# Mutating a minibinder against a MarR family regulator

The target was a DNA-binding transcriptional regulator of the MarR family.

Target sequence: MTAPPPPVGPENPVETATEDATENATENATENWLRLDTQICFSLHAASRAFNGVYRVILKDLGVTYPQYLVLLVLWEEGPLPVKKLGEHLRLDSGTLSPLLKRLETAGLVRRERSARDERSVEIRLTEKGTSLRARAQEVPRRILTATGFDPTEIGALRERLDELTAALDMAATEET

Starting binder: QYKGLDEADFEAIFDRALLEAAAFGELSEEGIFYHFISILKYPGFYDEEYYDFLYRVFKKFYDFYFND

This is the structural model for those sequences.
């Protein structure tokens, strides 16, 4: 005998179709939009938490955390950057970025250095250790893709749609203020 | 080591909590801590001893990142 399933149904059982009334039609429309399974925001939250779990396992082999990995991705691609520019790439302000950079500096992966083009400007730069970590990180994107079960074209399309959504929401938040 | 998690796991969860707290404008010790326990899927019924353990682990990383 298998274990009984968890209690079925929501706190409020589904009402029968025979309880029809004009107010029921309006209430049903409202209920359809006020259900958790229609909320894209919750789906995004859950997906983000699911990625966190997978990245934690994979990145443990590299000895870095997910936010640290994001910093490294930018520096591997762009080279040295001022803290502000790095924050712009990552959509992080200095309050969040500063402690992450402190951790990366303590680990010997990055350092602060004066810009060759402007000696008054301080940039975040990879150390030799931070640069060499890139080779060990080569497997990460493939392992993540495998975990999602999507092919690269599907992931790319999803990423583009999410970027569009983010831009629209950023604009809407400004307009609502 | 608690429930199969070691120190490196807790550090990764702390860093993720930091990122989440920043996104919600809650970059305070308390704000980061609530994200930390939320990511751990703290069950929602109170267990004072477990809660205290999680806070002690969290505080270790918070102090390292913010207080030296």
């Amino acid at each position: 005998m298998t274990a009984p399933p968890p209690p079925v149904g929501p706190e409020n059982p589904v009402e029968t179709a025979t309880e029809d009334a004009t107010e029921n039609a309006t209430e049903n429309a409202t209920e359809n939009w006020l259900r958790l399974d229609t909320q894209i925001c919750f789906s995004l939250h859950a997906a983000s938490r699911a990625f966190n779990g997978v990245y934690r396992v994979i990145l443990k082999d590299l000895g870095v955390t997910y936010p640290q990995y994001l910093v490294l991705l930018v520096l591997w691609e762009e080279g040295p950057l001022p803290v502000k520019k790095l924050g712009e790439h990552l959509r992080l302000d200095s309050g969040t970025l500063s402690p992450l950079l402190k951790r990366l500096e303590t680990a010997g992966l990055v350092r602060r250095e004066r810009s060759a083009r402007d000696e008054r400007s301080v940039e975040i730069r990879l150390t030799e250790k931070g640069t060499s970590l890139r080779a060990r990180a080569q497997e990460v994107p493939r392992r993540i893709l495998t975990a999602t079960g999507f092919d690269p074209t599907e992931i790319g399309a999803l990423r583009e749609r999410l970027d569009e959504l983010t831009a629209a929401l950023d604009m809407a938040a400004t307009e609502e203020t | 080591q608690y429930k199969g998690l070691d120190e490196a796991d807790f550090e990764a969860i702390f860093d993720r909590a930091l990122l989440e707290a920043a996104a919600f404008g809650e970059l305070s010790e308390e704000g980061i801590f609530y994200h930390f326990i939320s990511i751990l899927k703290y069950p929602g019924f109170y267990d004072e001893e477990y809660y205290d353990f999680l806070y002690r682990v969290f505080k270790k990383f918070y102090d390292f990142y913010f207080n030296d």

All structures here were predicted, and every outcome was computed from their interfaces rather than measured.

## The first helix and its surroundings

D15->V left the calculation indifferent between mutant and starting design. The binder's aspartate had hydrogen-bonded to target T65 and Q68 and rested against T65, P67 and L100. Valine kept only the packing on T65 and P67, suggesting that those hydrogen bonds were dispensable. The starting design remained the running best.

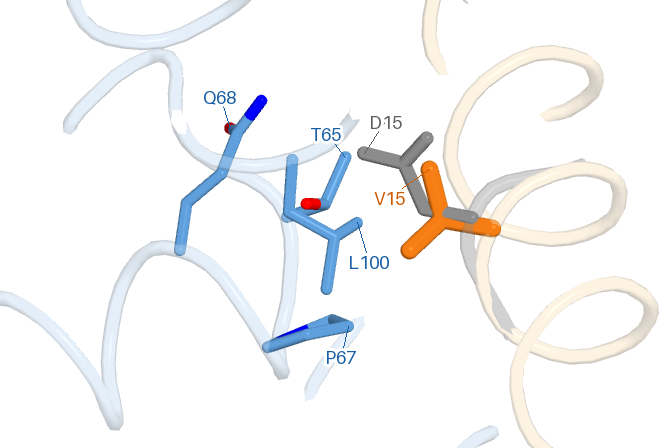
D15->V, with the old side chain gray, the new one orange, and target T65, P67, Q68 and L100 blue. These views use one predicted model apiece and draw its polar contacts as dashes; the text counts only contacts that most of the models share.

D9->E was disfavored by the calculation. The aspartate had formed salt bridges with target R56 and K60. Glutamate preserved the charge but yielded no reliable pose, so side-chain length may matter here.

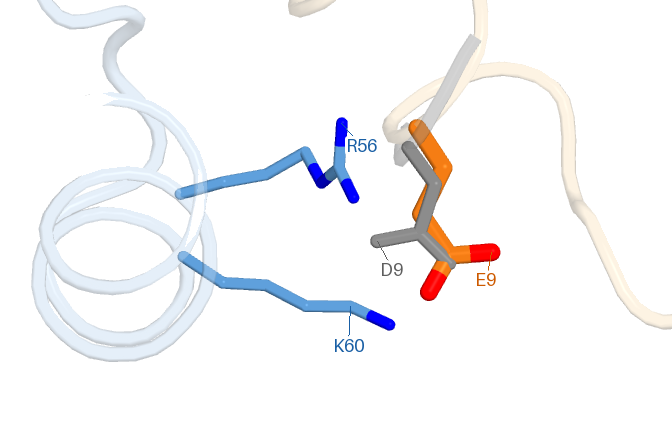
D9->E beside target R56 and K60.

The calculation strongly disfavored E11->K + L18->F + L27->A. Binder E11 had paired with target R103, L18 had leaned on target T96 and L100, and the loop residue L27 had grazed target G95 and T96. Lysine might repel R103, but the complex was uncertain and no mutation could be singled out.

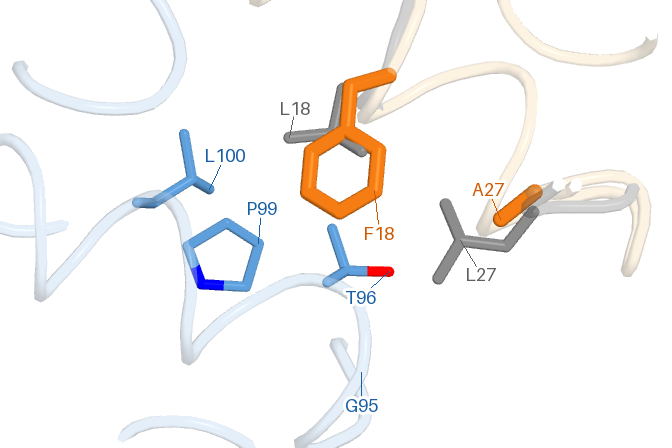
L18->F and L27->A, overlaid on the earlier pose, near target G95, T96, P99 and L100.

R16->E was strongly favored and became the running best. Arginine had hydrogen-bonded to target S48; glutamate gave that up, stayed against target N52 and formed a salt bridge with target R56. That arginine lost its bridge to binder D9 and gained packing from binder I13. An acid probably suited this basic neighborhood better than another positive charge.

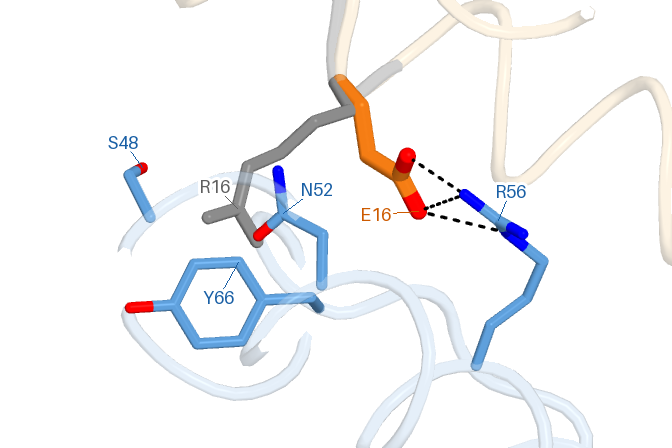
R16->E among target S48, N52, R56 and Y66.

I13->E came out strongly disfavored. Glutamate retained the isoleucine's packing against target R56 and added a salt bridge to it, so the contacts did not explain the result. Crowding another acid between binder D9 and E16 is one possibility.

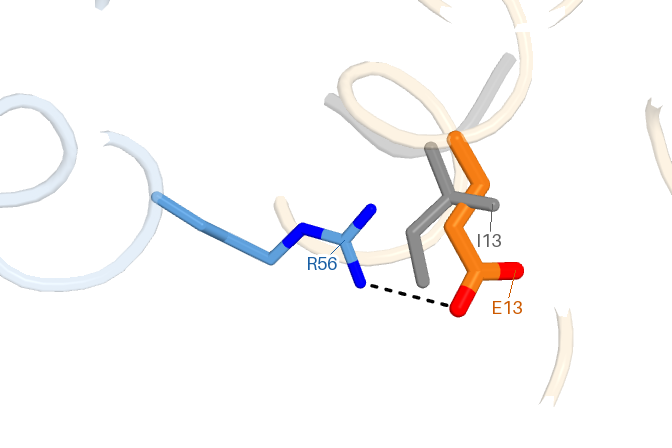
I13->E next to target R56.

D6->F + D15->Y + F64->W was heavily disfavored by the calculation. The original residues had supplied, respectively, a salt bridge to target K60, hydrogen bonds to target T65 and Q68, and contacts with target K102 and T106. The bulkier rings may not have fitted, though there was no dependable pose to inspect.

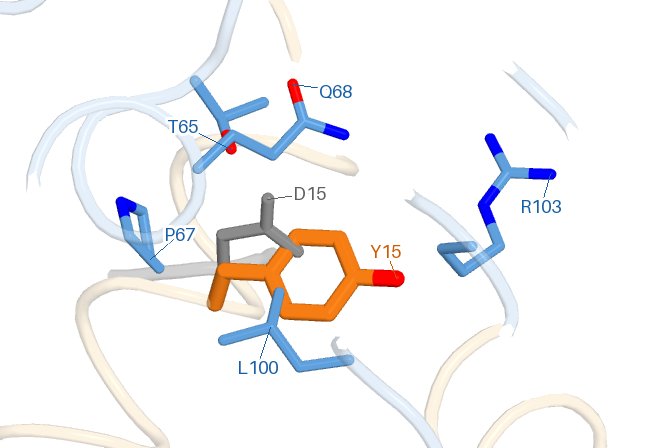
D15->Y with target T65, P67, Q68, L100 and R103.

A22->N was neither favored nor disfavored, and was not kept. Asparagine preserved alanine's contact with target T96 and added a hydrogen bond to it, which perhaps only repaid the cost of stripping water from the amide.

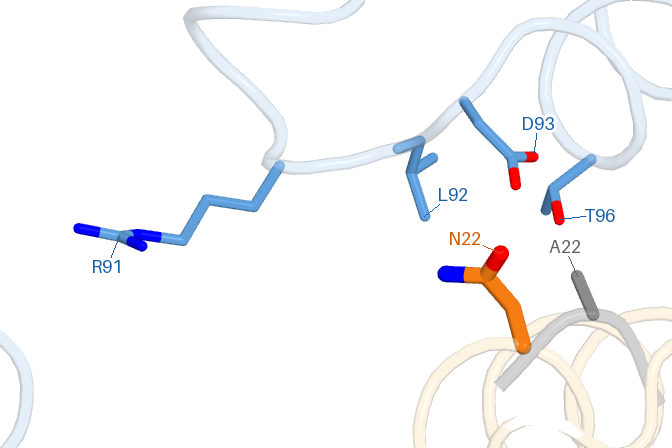
A22->N near target R91, L92, D93 and T96.

## Contacts around target R49, R56 and R103

The mutant E16->S + S38->H + F66->L was strongly disfavored. Serine hydrogen-bonded to target N52 but lacked the salt bridge to R56. On the binder's second helix, histidine only brushed target R49, where S38 had made a hydrogen bond; on the third, leucine lost the phenylalanine's packing against target P99. Any of these losses could have contributed.

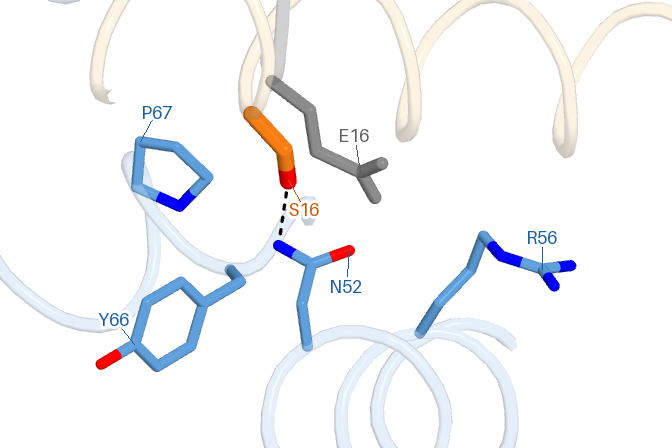
E16->S beside target N52, R56, Y66 and P67.

The calculation also heavily disfavored I13->E + E20->M + F66->Y, which it could not place with confidence. Methionine removed the charge that had paired with target R49, and tyrosine added a hydroxyl to the ring that had met target P99. I13->E had been damaging alone, so the other two could not be judged.

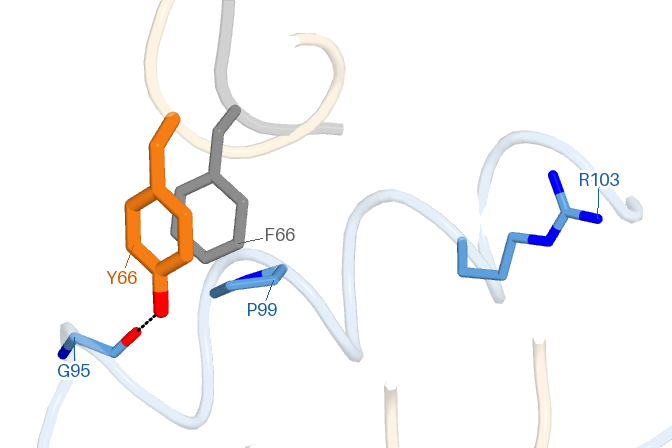
F66->Y near target G95, P99 and R103.

A12->E + D15->E + S38->R was disfavored by a wide margin. Binder E12 kept alanine's packing and added a salt bridge to target R56, while E15 preserved the hydrogen bonds to target T65 and Q68. Binder R38, however, replaced a hydrogen bond to target R49 with a nearby positive charge. Repulsion there, or crowding at binder position 12, could account for the result.

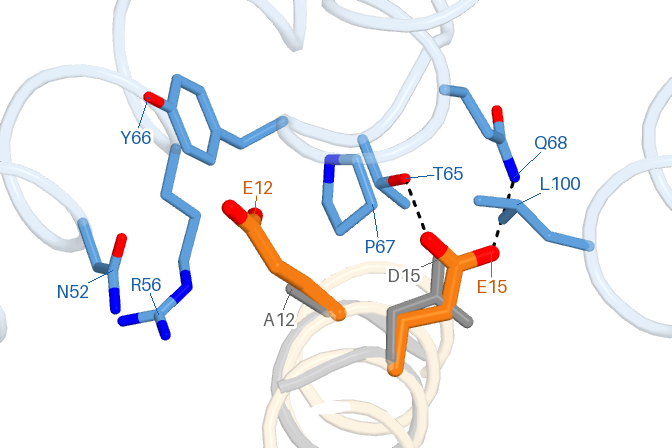
D15->E and A12->E near target R56, T65 and Q68, with the old binder overlaid on the new pose.

With E16->R + L27->A + Y65->F, the mutant was strongly disfavored. Arginine traded the salt bridge to target R56 for its old hydrogen bond to target S48. Alanine lost contact with target G95, while phenylalanine kept target R103 and added P99. Given the earlier single mutation at binder position 16, the reversal was the likeliest cause.

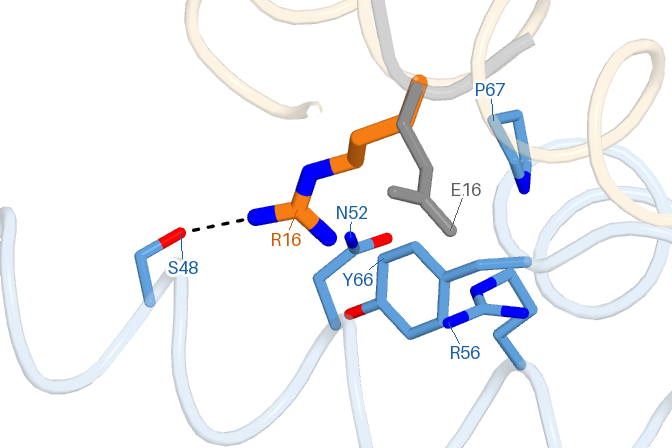
E16->R among target S48, N52, R56, Y66 and P67.

F14->Y made no appreciable difference to the calculation and was left behind. Phenylalanine had made no consistent contact, whereas tyrosine reached target R103. Meanwhile binder Y65 exchanged target R103 for S98, so one ring may simply have substituted for another.

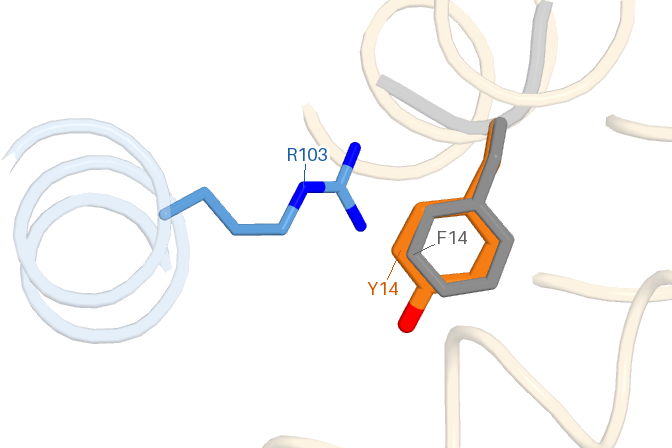
F14->Y beside target R103.

The calculation strongly disfavored E16->P and gave no trustworthy pose. Proline could not replace glutamate's salt bridge to target R56 and, lacking a backbone amide hydrogen, probably disturbed the binder's first helix too.

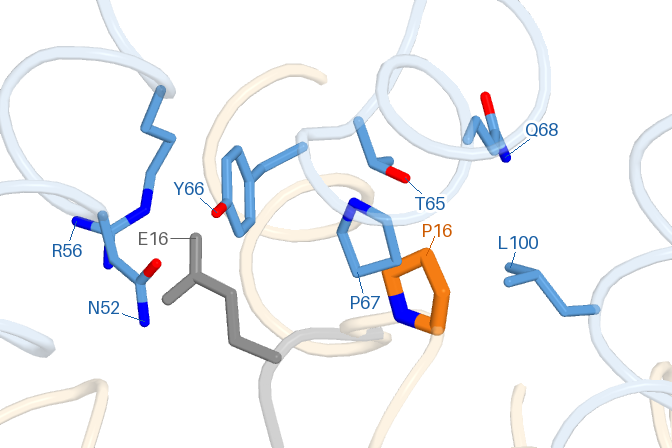
E16->P, overlaid on the earlier pose, near target N52, R56 and Y66.

D9->Y + E20->V + S38->Y was likewise heavily disfavored. Binder Y9 lay against target R56, and Y38 kept a hydrogen bond to target R49 while adding packing. But the salt bridges from binder D6 and D9 to target K60 vanished, as did that from binder E20 to target R49. Aromatic packing apparently could not replace those charge pairs.

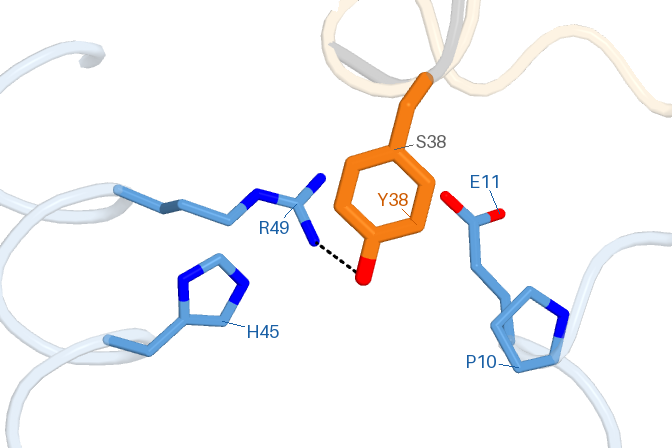
S38->Y near target H45 and R49, with the old binder overlaid on the new pose.

## Contacts around target Q68, T96 and G53

D15->E alone was favored by the calculation and joined the running best. Glutamate kept the hydrogen bonds to target T65 and Q68, and its packing shifted from target L100 to Q68. The extra methylene may have allowed a more comfortable geometry. This also suggested that the earlier triple mutant containing it had suffered from its other mutations.

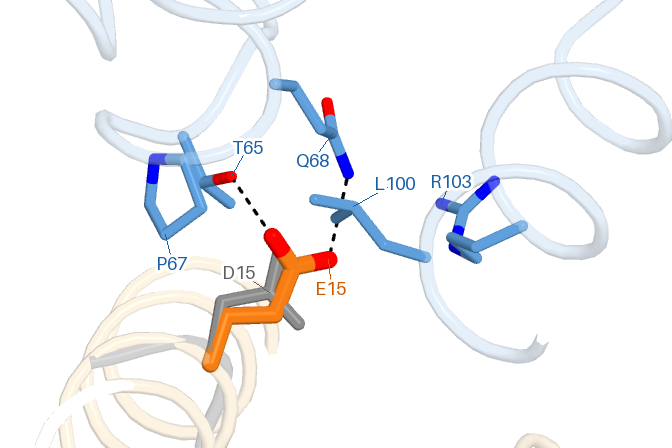
D15->E among target T65, P67, Q68, L100 and R103.

The calculation favored L18->Y + E26->Q + P43->Y, and all three were carried forward. Binder Y18 kept leucine's contact with target T96, hydrogen-bonded to its backbone and reached target P99. Where proline had made no lasting contact, binder Y43 lay on target G53 and hydrogen-bonded to the backbone of target R49 and G53. Binder position 26 made no stable contact either way, and target R56 switched its salt bridge from binder E16 back to D9. The tyrosines were plausible contributors, but neither was introduced alone.

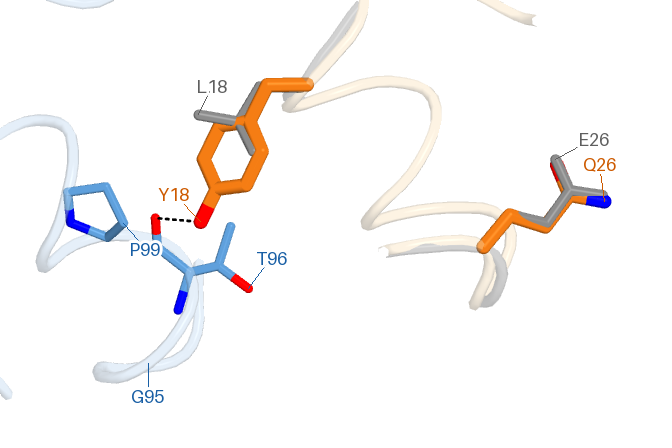
L18->Y and E26->Q near target G95, T96 and P99, with the old binder overlaid on the new pose.

E15->D + Y18->L + Y43->P was strongly disfavored. Aspartate still hydrogen-bonded to target T65 and Q68, and leucine still packed around target T96, but both tyrosines' bonds to the target backbone were gone. Binder Q26 remained and evidently could not sustain the gains by itself.

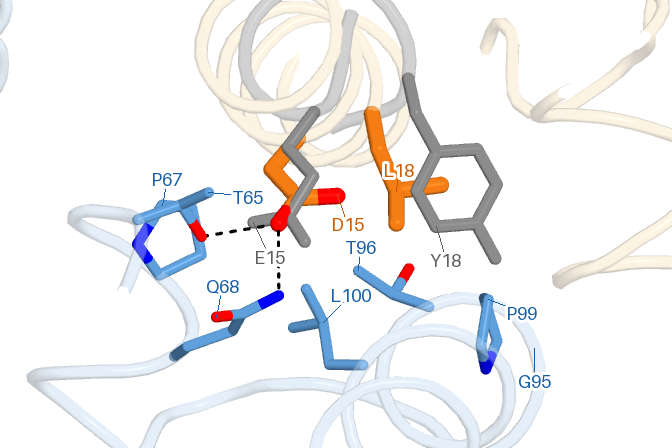
E15->D and Y18->L with target T65, Q68, T96, P99 and L100.

Y43->R came out level with the running best, which therefore kept its tyrosine. Arginine retained the hydrogen bond to the backbone of target R49, lost the G53 contacts and approached the like charge of target R56. That tolerance suggested the ring was not essential here.

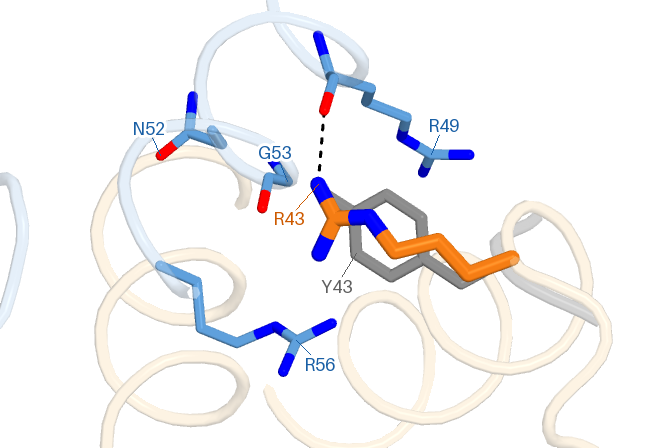
Y43->R near target R49, N52, G53 and R56.

## The whole interface

The overall best design carried D15->E + R16->E + L18->Y + E26->Q + P43->Y. The calculation strongly favored it over the start, and its interface was predicted with confidence.

Final binder: QYKGLDEADFEAIFEEAYLEAAAFGQLSEEGIFYHFISILKYYGFYDEEYYDFLYRVFKKFYDFYFND

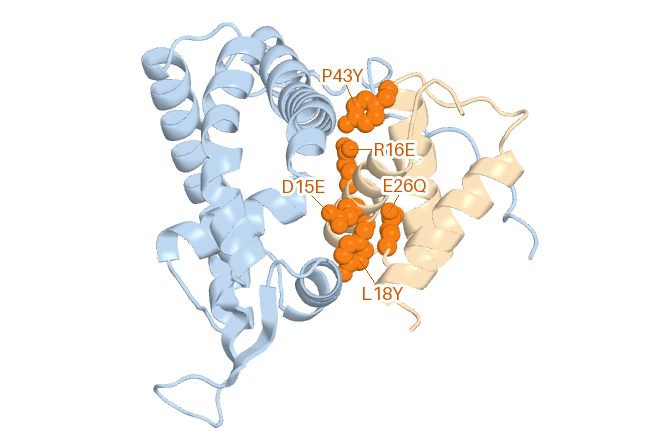
The final complex, with the target pale blue, the binder pale orange and side chains that differ from the start as orange spheres.

The predictions favor a binder that offers well-placed acids to this target's basic residues: binder D6 and D9 to target K60, D9 also to R56, E20 to R49, E11 to R103 and D68 to K102. At binder position 16 they strongly prefer glutamate to arginine, although its salt bridge did not persist. At position 15 they prefer glutamate to aspartate for meeting target T65 and Q68.

Around these charges, the favored design packs binder L19 against target P67, L92 and L100, and its third-helix aromatics against target P99, R103 and T106. Side chains that hydrogen-bond to the target backbone appear useful: tyrosine at binder position 18, and tyrosine or arginine at 43.

The predictions argue against lengthening binder D9, putting glutamate at 13 or placing proline at 16. Less certainly, since the evidence came from combined mutations, they discourage removing the binder's paired acids or facing target R49 and R103 with positive charges at binder positions 38 and 11. An added hydrogen bond or salt bridge was not in itself enough to improve predicted binding.